Client: My target is poly-beta-1,6-N-acetyl-D-glucosamine synthase, possibly just one domain of it, and my binder is a nanobody.

Target: METKDSYFISVIIPAYNEEKTVAEIIAKVAAVDLNKEIIVVNDGSTDSTLSVLEGIKDKYGLKIINLPENRGKGFAIRKGIQKSRGDIILTQDADLETDPSEYHKILEPILSGRTKIVFGSRFLGKINKMNKFNYIGNRLLTALANILYGIKITDEATVYKVFMRSVLDGIELKANRFELCPELVAKFAKRRYKIIEVPISFQGRSKNEGKKVRLRDGFAAIWTLLKYRFTE

Starting design: QLQLVESGGGLVQAGGSLRLSCTASGRTSRMGWFRQGPGKEREFVALILLRSGRPYYADSVKGRFTISRDNAKNTLYLQMNSLKSEDTAVYYCAAVAPDSSRGGEYEYWGKGTRVTVSS

The predicted pose of the binder on its target:
């Protein structure tokens, strides 16, 4: 009798007002031939996102965590991790800017035993449109992270942060918003985990559809990197 | 205890081909090939997932090497084509235990088989 694969992946999808894209991205995730569960955290959406999710729940075997109000992307991801059972955690945004068909190459360094942590790097790969301020902001945050923690990464704010669940042993994640990304970087780097980057594709939205990082979120990210450098 | 026995290494001219074999004494969940060249660290070459049969390759060998597994014989193969002098190394078979709950590290290793590619 053949044993179960030695890995199981929890794909965590935080969703807030993504009624137009959430079904398509979930279909793409489901189509990837990997041993996985799909956990969608509906972060208090005010559009039809929840209705769309419930309509495809049985088709894709989704686990839907419905939050009654928006608590932030970081909170949604932490809740999804809490309810997950996979050996490998993979975060996936509910939009179409990244491509789940690339999961195999992103996972390879973990599957080959070279690392417990992989970041998908848009800047090592192909970028087809990116908001100018998001580009500059991410490059600055990445430079700050590298300087503060003595690491060499290229894409601090990447969606694709993929890691073994065991990396979180002894780590308490606290971020509720976008500062989860720098929190993960800081806590991984302080524990001297090896981070391997893999090139990924990025298809930015049109100028009228693009997400903008709020100035407050940028300062929170900077503060998060500084805080954990000196406190934990 | 799981044991892995490699065979098929040897001397071959550049551009030639070799086929490596690795027989496992017990069940595995994931198997792969690694190699260590002279004075270099051991590096990943290829792996294959038991359930799906999905192969993964290092960039340096993609398109030239093919990994496969015969589940009935519990044997892992590495077909190496278009060999280059840079492929000269000791090739190791490695496996993850079937009951590893954490996406497991490669715990079991063969003794290796030497491949020398001459120009």
């Amino acid at each position: 009798m053949e044993t179960k694969d030695s890995y199981f992946i929890s794909v965590i999808i935080p969703a807030y007002n993504e009624e137009k894209t959430v079904a398509e991205i979930i279909a793409k995730v489901a189509a990837v031939d990997l041993n996985k569960e799909i956990i969608v955290v509906n972060d208090g959406s005010t559009d039809s996102t929840l209705s769309v999710l419930e309509g495809i729940k049985d088709k894709y075997g989704l686990k839907i965590i419905n939050l009654p109000e928006n608590r932030g992307k970081g909170f949604a991801i932490r809740k999804g991790i809490q309810k997950s059972r996979g050996d490998i955690i993979l975060t996936q945004d509910a939009d179409l800017e990244t491509d789940p068909s690339e999961y195999h190459k992103i996972l390879e360094p973990i599957l080959s035993g070279r690392t417990k942590i992989v970041f998908g790097s848009r800047f090592l790969g192909k970028i087809n449109k990116m908001n100018k301020f998001n580009y500059i902001g991410n490059r600055l945050l990445t430079a700050l992270a590298n300087i503060l923690y003595g690491i060499k990464i290229t894409d601090e704010a990447t969606v694709y942060k993929v890691f073994m669940r065991s990396v979180l042993d002894g780590i308490e994640l606290k971020a509720n918003r976008f500062e989860l990304c720098p929190e993960l970087v800081a806590k991984f780097a302080k524990r001297r985990y090896k981070i391997i980057e893999v090139p990924i594709s990025f298809q930015g939205r049109s100028k009228n559809e693009g997400k903008k990082v709020r100035l407050r979120d940028g300062f929170a990210a900077i503060w998060t990197l500084l805080k954990y450098r000196f406190t934990e | 205890q799981l044991q892995l026995v490699e065979s098929g290494g040897g001397l071959v001219q550049a551009g030639g081909s070799l086929r490596l074999s690795c027989t496992a004494s017990g069940r595995t969940s994931r198997m792969g090939w690694f190699r260590q060249g002279p004075g270099k660290e051991r590096e990943f070459v290829a792996l294959i997932l038991l359930r799906s049969g999905r192969p993964y390759y290092a960039d340096s060998v993609k398109g030239r090497f093919t990994i496969s597994r015969d589940n009935a014989k519990n044997t892992l193969y590495l077909q190496m084509n278009s060999l280059k002098s840079e492929d000269t190394a000791v090739y190791y078979c490695a496996a993850v235990a079937p009951d590893s709950s954490r996406g497991g590290e490669y715990e079991y290793w063969g003794k290796g088989t030497r491949v020398t590619v001459s120009s």

How does this design sit on the target?

Consultant: All structures and binding outcomes here are computational estimates, and none has been measured. Numbering runs sequentially along each chain, without an antibody scheme.

The nanobody spans two patches. On the target's helical patch, binder Arg54 and Tyr56 hydrogen-bond to His104, and Tyr56 also lies against Glu108 and Leu111. Binder Phe44 rests on Glu108 and Ser112, and binder Leu47 on Leu111 and Ser112. Binder Arg30 and Tyr106 hydrogen-bond to the Leu111 backbone.

On the target's N-terminal loop, binder Ser29 hydrogen-bonds to Ser6, the backbone of binder Arg51 bonds to Asp5, and binder Leu49 leans on Tyr7. Each round is compared with the incumbent, the best design so far.

Client: What happens with binder leucine 49 to isoleucine and valine 96 to asparagine?

Consultant: The pair ranks far worse, so the start remains the incumbent. Leu49, in CDR2, sits against target Tyr7, while Val96, in CDR3, grazes target Ser6. The variant cannot be placed reliably. Branching nearer the backbone may spoil the fit, or a polar amide may be costly to bury, but the two effects cannot be separated.

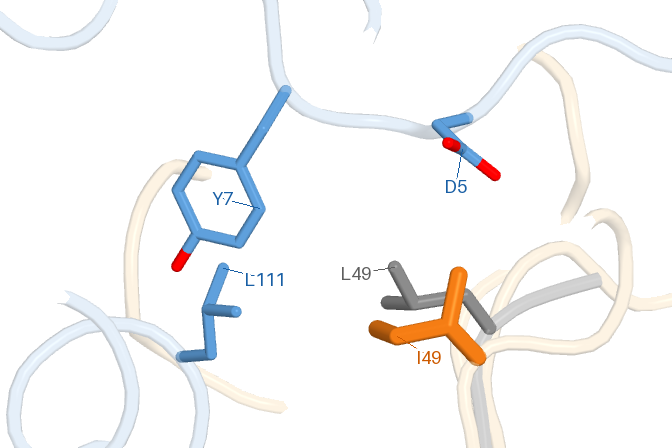
Leucine 49 to isoleucine near target Asp5, Tyr7 and Leu111, with the old side chain gray, the new one orange and target residues blue. The close-ups each come from a single predicted structure, whose polar contacts are dashed; the text counts only contacts that most of the models share.

Client: And glycine 103 to tyrosine?

Consultant: Predicted affinity decreases sharply, and the replacement is dropped. This CDR3 glycine lies just within reach of target Ser6, Tyr7, Asp87 and Met164. With tyrosine, no dependable arrangement emerges, perhaps because a large, rigid ring does not fit there.

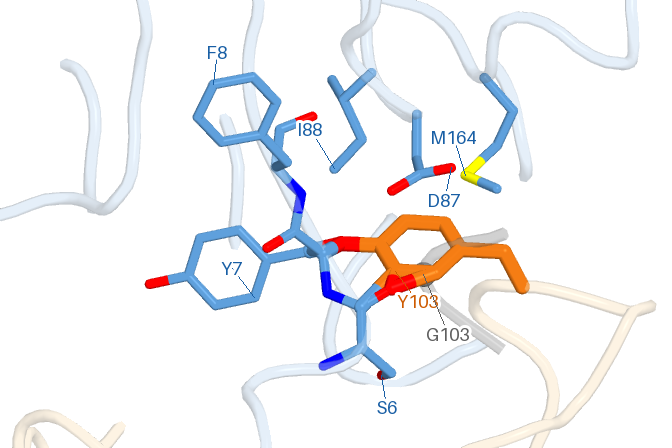
Glycine 103 to tyrosine, with target Ser6, Tyr7, Asp87 and Met164.

Client: What about tyrosine 106 to tryptophan?

Consultant: It ranks better and becomes the incumbent. Like tyrosine, tryptophan at this CDR3 position rests on target Ser112 and hydrogen-bonds to the Leu111 backbone, but it also bonds to the Ser112 backbone. The indole NH may be better placed to reach exposed carbonyls at the helix end.

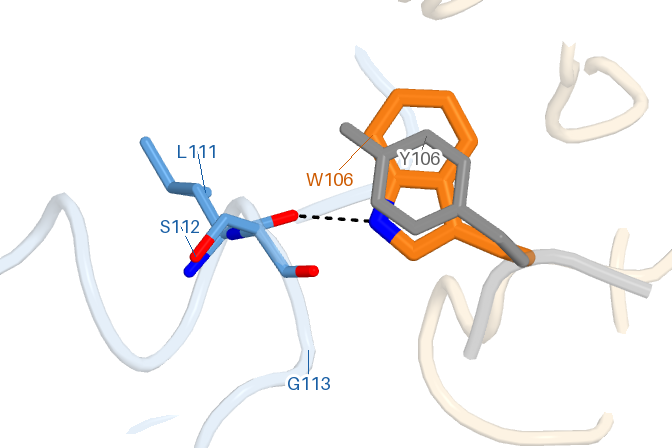
Tyrosine 106 to tryptophan, with target Leu111, Ser112 and Gly113.

Client: How does leucine 49 to histidine fare?

Consultant: The modelled interaction gets much weaker, so leucine stays. The histidine variant has no trustworthy placement. A flat, polar ring is plausibly a poor substitute for an aliphatic side chain nestled against target Tyr7.

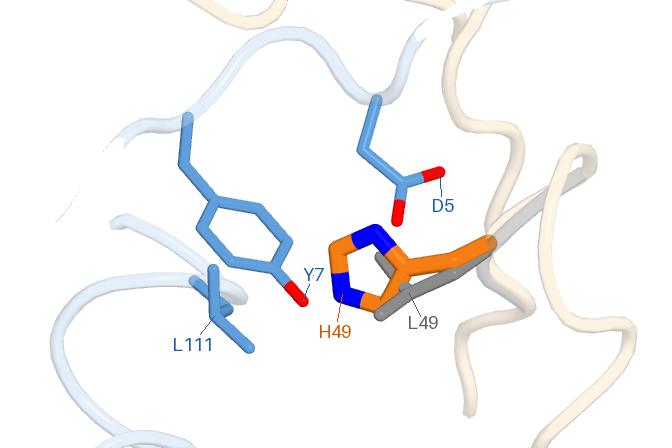
Leucine 49 to histidine, with target Asp5, Tyr7 and Leu111.

Client: What comes of arginine 27 to serine together with arginine 54 to tyrosine?

Consultant: Predicted binding is improved, and both carry forward. Arg27, in CDR1, only brushes target Met1 and Thr3, and serine makes no lasting contact. In CDR2, Tyr54 gives up arginine's hydrogen bond to target His104 but still lies against it. Binder Arg51 also gains a salt bridge with target Asp5. An aromatic partner may suit the histidine ring, though neither replacement can take the credit alone.

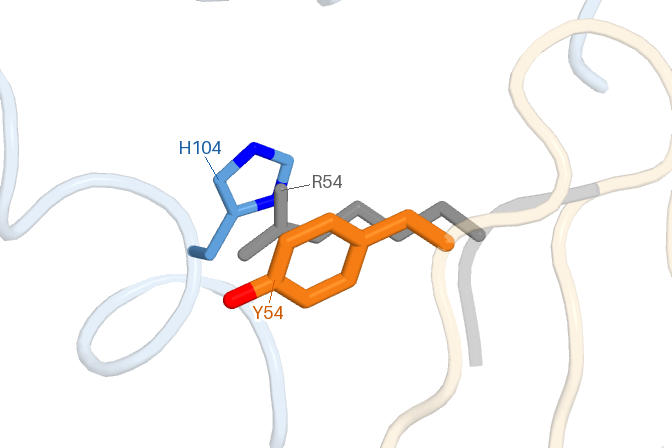
Arginine 54 to tyrosine, with target His104.

Client: And serine 29 to isoleucine?

Consultant: It ranks about the same, and the incumbent stands. Either side chain at this CDR1 position rests against target Asp5 and Ser6, while the variant loses the contact between binder Val96 and Ser6. Extra hydrophobic bulk seems to offer little beside these polar residues.

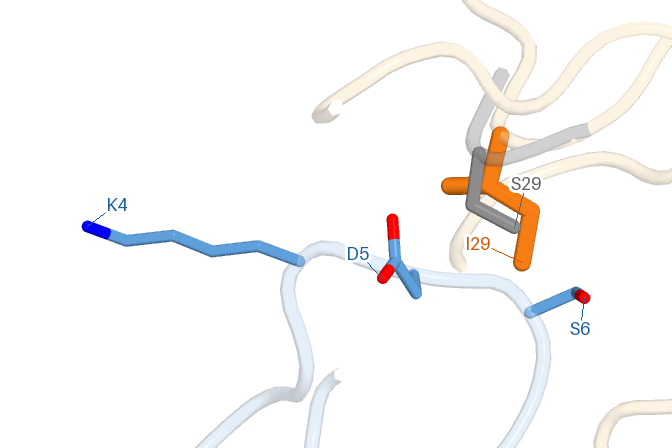
Serine 29 to isoleucine, with target Lys4, Asp5 and Ser6.

Client: What does glycine 103 to valine do?

Consultant: Predicted binding is essentially unchanged, so glycine remains. In this incumbent, its backbone hydrogen-bonds to target Tyr7. Valine instead presses against target Tyr7, Asp87 and Ile88, and binder Val96 loses its contact with Ser6. The gains and losses may cancel.

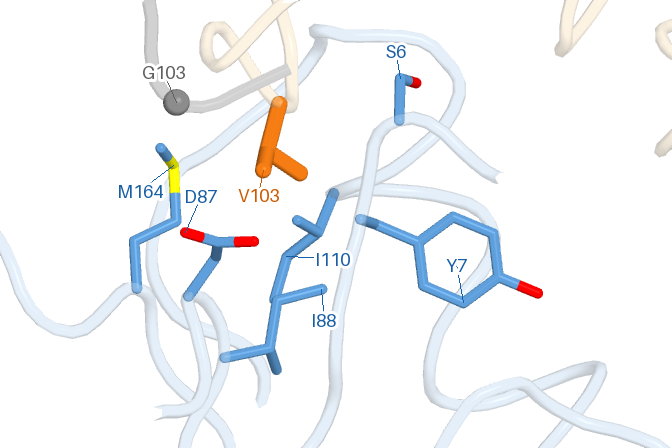
Glycine 103 to valine, with target Tyr7, Asp87 and Ile88.

Client: What about reverting tryptophan 106 to tyrosine?

Consultant: That scores below the incumbent, and tryptophan is kept. Tyrosine touches target Ser112 and retains the hydrogen bond to the Leu111 backbone, but lacks the one to Ser112. This agrees with the earlier round and suggests that the second bond matters.

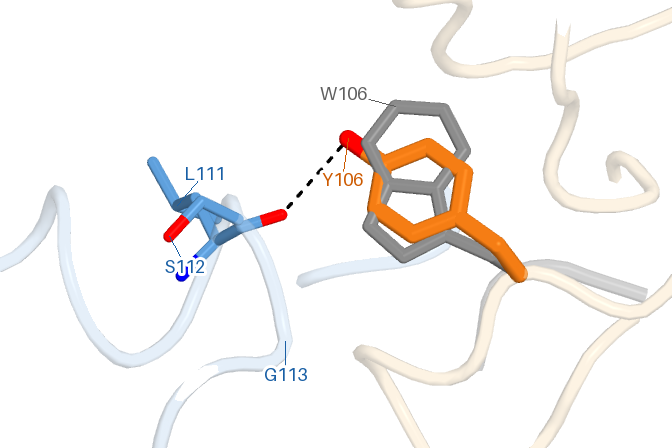
Tryptophan 106 to tyrosine, with target Leu111, Ser112 and Gly113.

Client: And tyrosine 56 to asparagine?

Consultant: Predicted binding is greatly reduced, so tyrosine stays. Sitting just past CDR2, it hydrogen-bonds to target His104 and spreads across His104, Glu108 and Leu111. The variant's placement is uncertain. Asparagine can form hydrogen bonds too, but is probably too small to cover that surface.

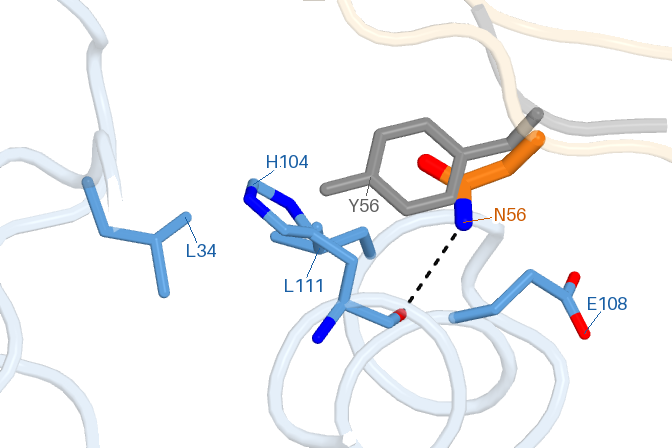
Tyrosine 56 to asparagine, with target His104, Glu108 and Leu111.

Client: How do leucine 47 to tyrosine and tyrosine 54 to phenylalanine fare together?

Consultant: They score far below the incumbent, and neither is kept. Leu47, at the start of CDR2, fits against target Leu111 and Ser112, and Tyr54 against His104. The variant yields no convincing complex. A bulky ring at 47 might crowd the helix, although this round cannot distinguish that from losing the hydroxyl at 54.

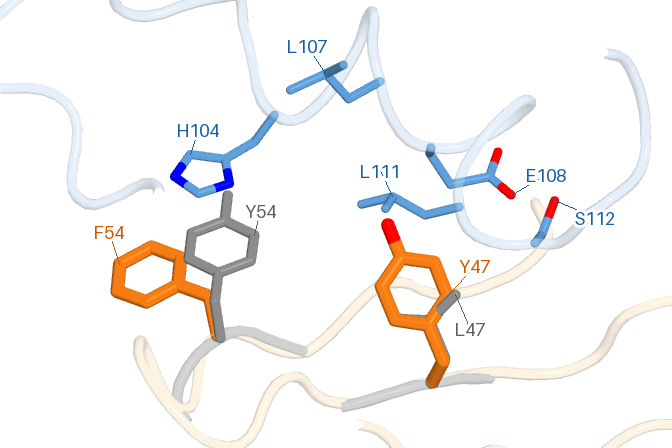
Leucine 47 to tyrosine and tyrosine 54 to phenylalanine, with target His104, Leu111 and Ser112.

Client: What about glycine 104 to aspartate with tryptophan 106 to valine?

Consultant: Predicted affinity decreases steeply, and the incumbent holds. Binder Gly104 skims target Ser6 and Tyr7, while Trp106 bonds to the helix end. The variant has no reliable placement. Valine's side chain cannot donate a hydrogen bond, and aspartate adds charge while restricting the loop, so either could contribute.

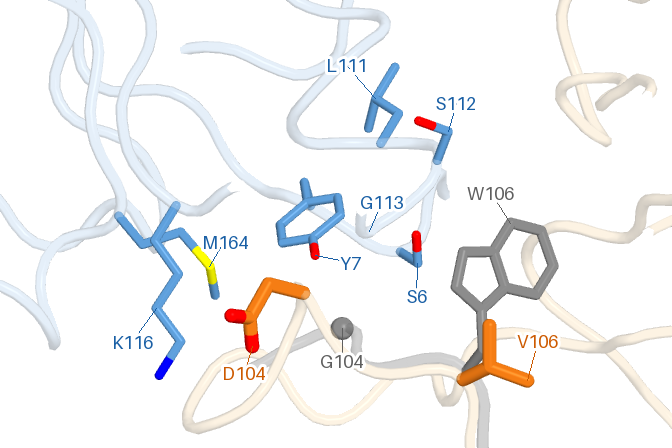
Glycine 104 to aspartate and tryptophan 106 to valine, with target Ser6, Tyr7, Leu111 and Ser112.

Client: And serine 29 to glycine?

Consultant: The modelled interaction gets stronger, making this the new incumbent. Serine rests on target Asp5 and Ser6, whereas glycine only grazes them and Lys4. However, hydrogen bonds appear elsewhere: from binder Arg30 to the Asp5 backbone, and from the backbones of binder Leu50 and Ala97 to Asp5 and Ser6, respectively. Binder Arg51 loses its salt bridge. Glycine's small size or flexibility may let the target loop settle closer.

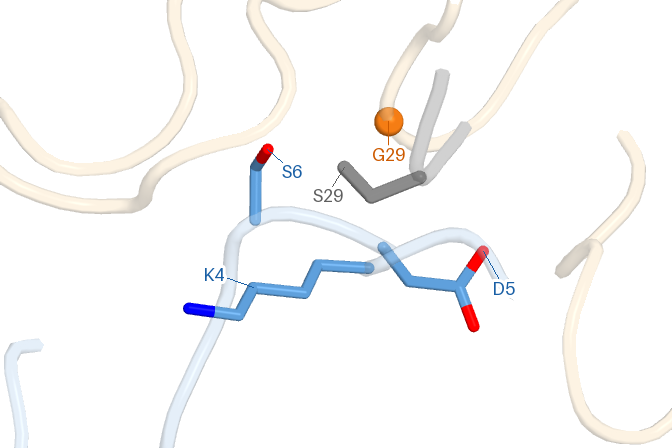
Serine 29 to glycine, with target Lys4, Asp5 and Ser6.

Client: What follows from tyrosine 54 to phenylalanine with aspartate 99 to serine?

Consultant: The pair scores about level with the incumbent and is not adopted. Phenylalanine keeps the contact with target His104. In CDR3, Asp99's backbone hydrogen bond to target Ser6 gives way to a faint touch. The hydroxyl at 54 looks dispensable, which points toward position 47 as the trouble in the earlier pairing.

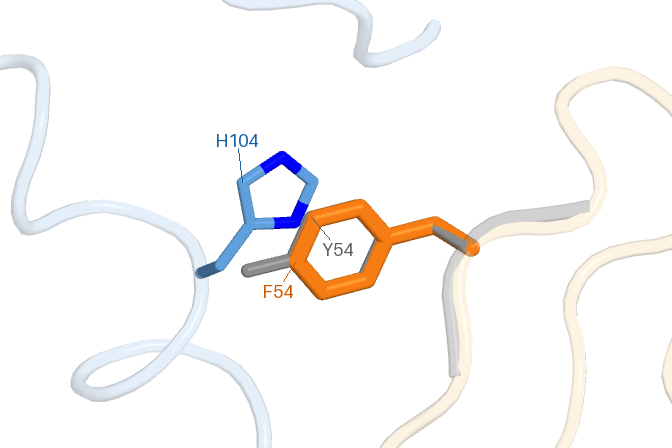
Tyrosine 54 to phenylalanine, with target His104.

Client: How about serine 100 to tyrosine?

Consultant: Predicted affinity hardly moves, so serine stays. Serine touches only target Ser6, while tyrosine also reaches Met1, Tyr7, Phe8 and Asp87. The contacts do not explain why that wider footprint brings no gain.

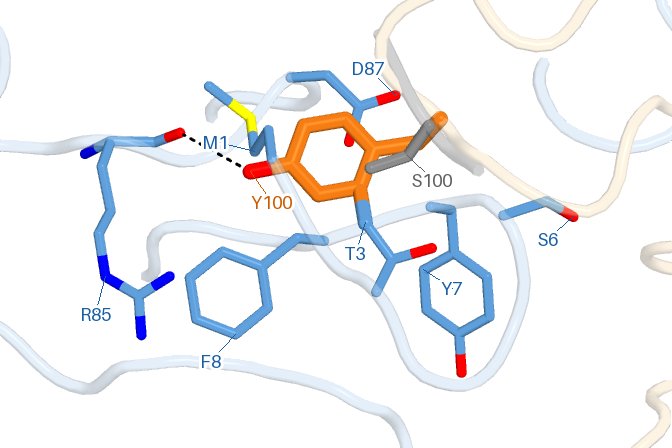
Serine 100 to tyrosine, with target Met1, Ser6, Tyr7, Phe8 and Asp87.

Client: And leucine 50 to valine?

Consultant: The modelled interaction is about as strong as before, and leucine is retained. Both residues hydrogen-bond to target Asp5 through the CDR2 backbone, which probably explains why the swap matters little.

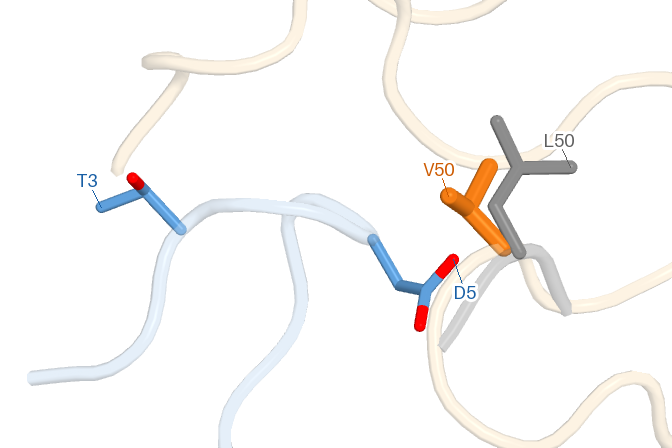
Leucine 50 to valine, with target Thr3 and Asp5.

Client: What happens with serine 27 to arginine and proline 98 to alanine?

Consultant: The variant ranks alongside the incumbent, and neither replacement carries forward. Ser27 has no stable partner, and arginine merely brushes target Glu2. Pro98's backbone hydrogen bond to target Ser6 becomes a glancing contact with alanine, a loss the design appears to tolerate.

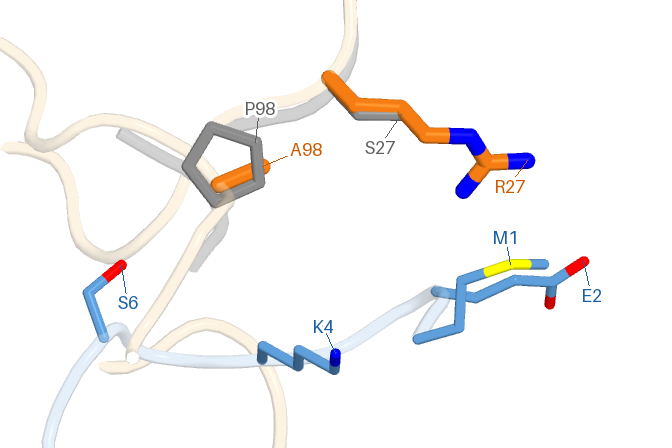
Serine 27 to arginine and proline 98 to alanine, with target Met1, Glu2, Lys4 and Ser6.

Client: And glycine 103 to glutamine?

Consultant: Predicted binding is roughly unchanged, so glycine stays. Glycine now lightly touches target Ser6, Asp87 and Met164, while glutamine lies against Asp87. Flexible glutamine and compact valine may find room that tyrosine's ring cannot, though each is judged against a different incumbent.

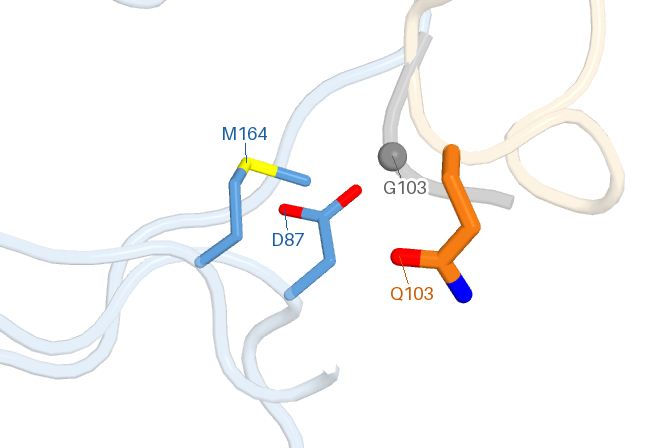
Glycine 103 to glutamine, with target Asp87 and Met164.

Client: Which design is best overall?

Consultant: The one combining arginine 27 to serine, serine 29 to glycine, arginine 54 to tyrosine and tyrosine 106 to tryptophan. It ranks far better than the start, and its interface is predicted with confidence.

Final design: QLQLVESGGGLVQAGGSLRLSCTASGSTGRMGWFRQGPGKEREFVALILLRSGYPYYADSVKGRFTISRDNAKNTLYLQMNSLKSEDTAVYYCAAVAPDSSRGGEWEYWGKGTRVTVSS

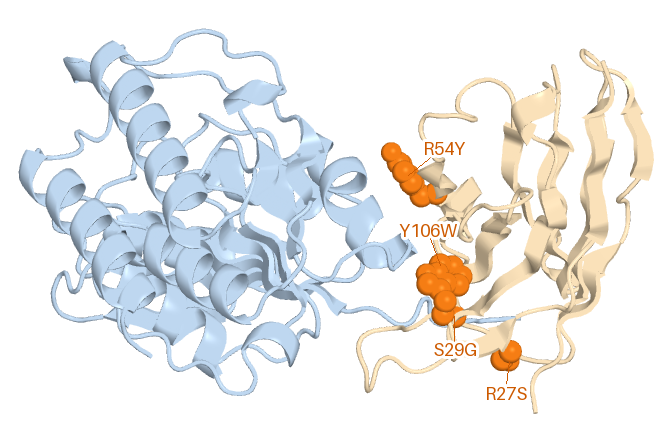
The whole final complex, with the target pale blue, the binder pale orange and side chains that differ from the start as orange spheres.

Client: So what does this target want from a binder?

Consultant: At the helical patch, the predictions favor aromatic side chains that also hydrogen-bond: binder Tyr56 across target His104, Glu108 and Leu111, and binder Trp106 at the backbone of Leu111 and Ser112. Binder Phe44, Leu47 and a ring at 54 complete that surface, and Arg30 bridges both patches, though no round tests 30 or 44.

At the N-terminal loop, they favor binder Leu49 against target Tyr7 and glycine at 29, with the CDR2 and CDR3 backbones bonding to target Asp5 and Ser6. Extra bulk at 29, 100 or 103 brings no predicted benefit.

They argue against histidine at 49, asparagine at 56, and tyrosine at 103 or 106. Tyrosine at 47, isoleucine at 49, asparagine at 96, aspartate at 104 and valine at 106 are also suspect in the binder, but only on the evidence of paired replacements.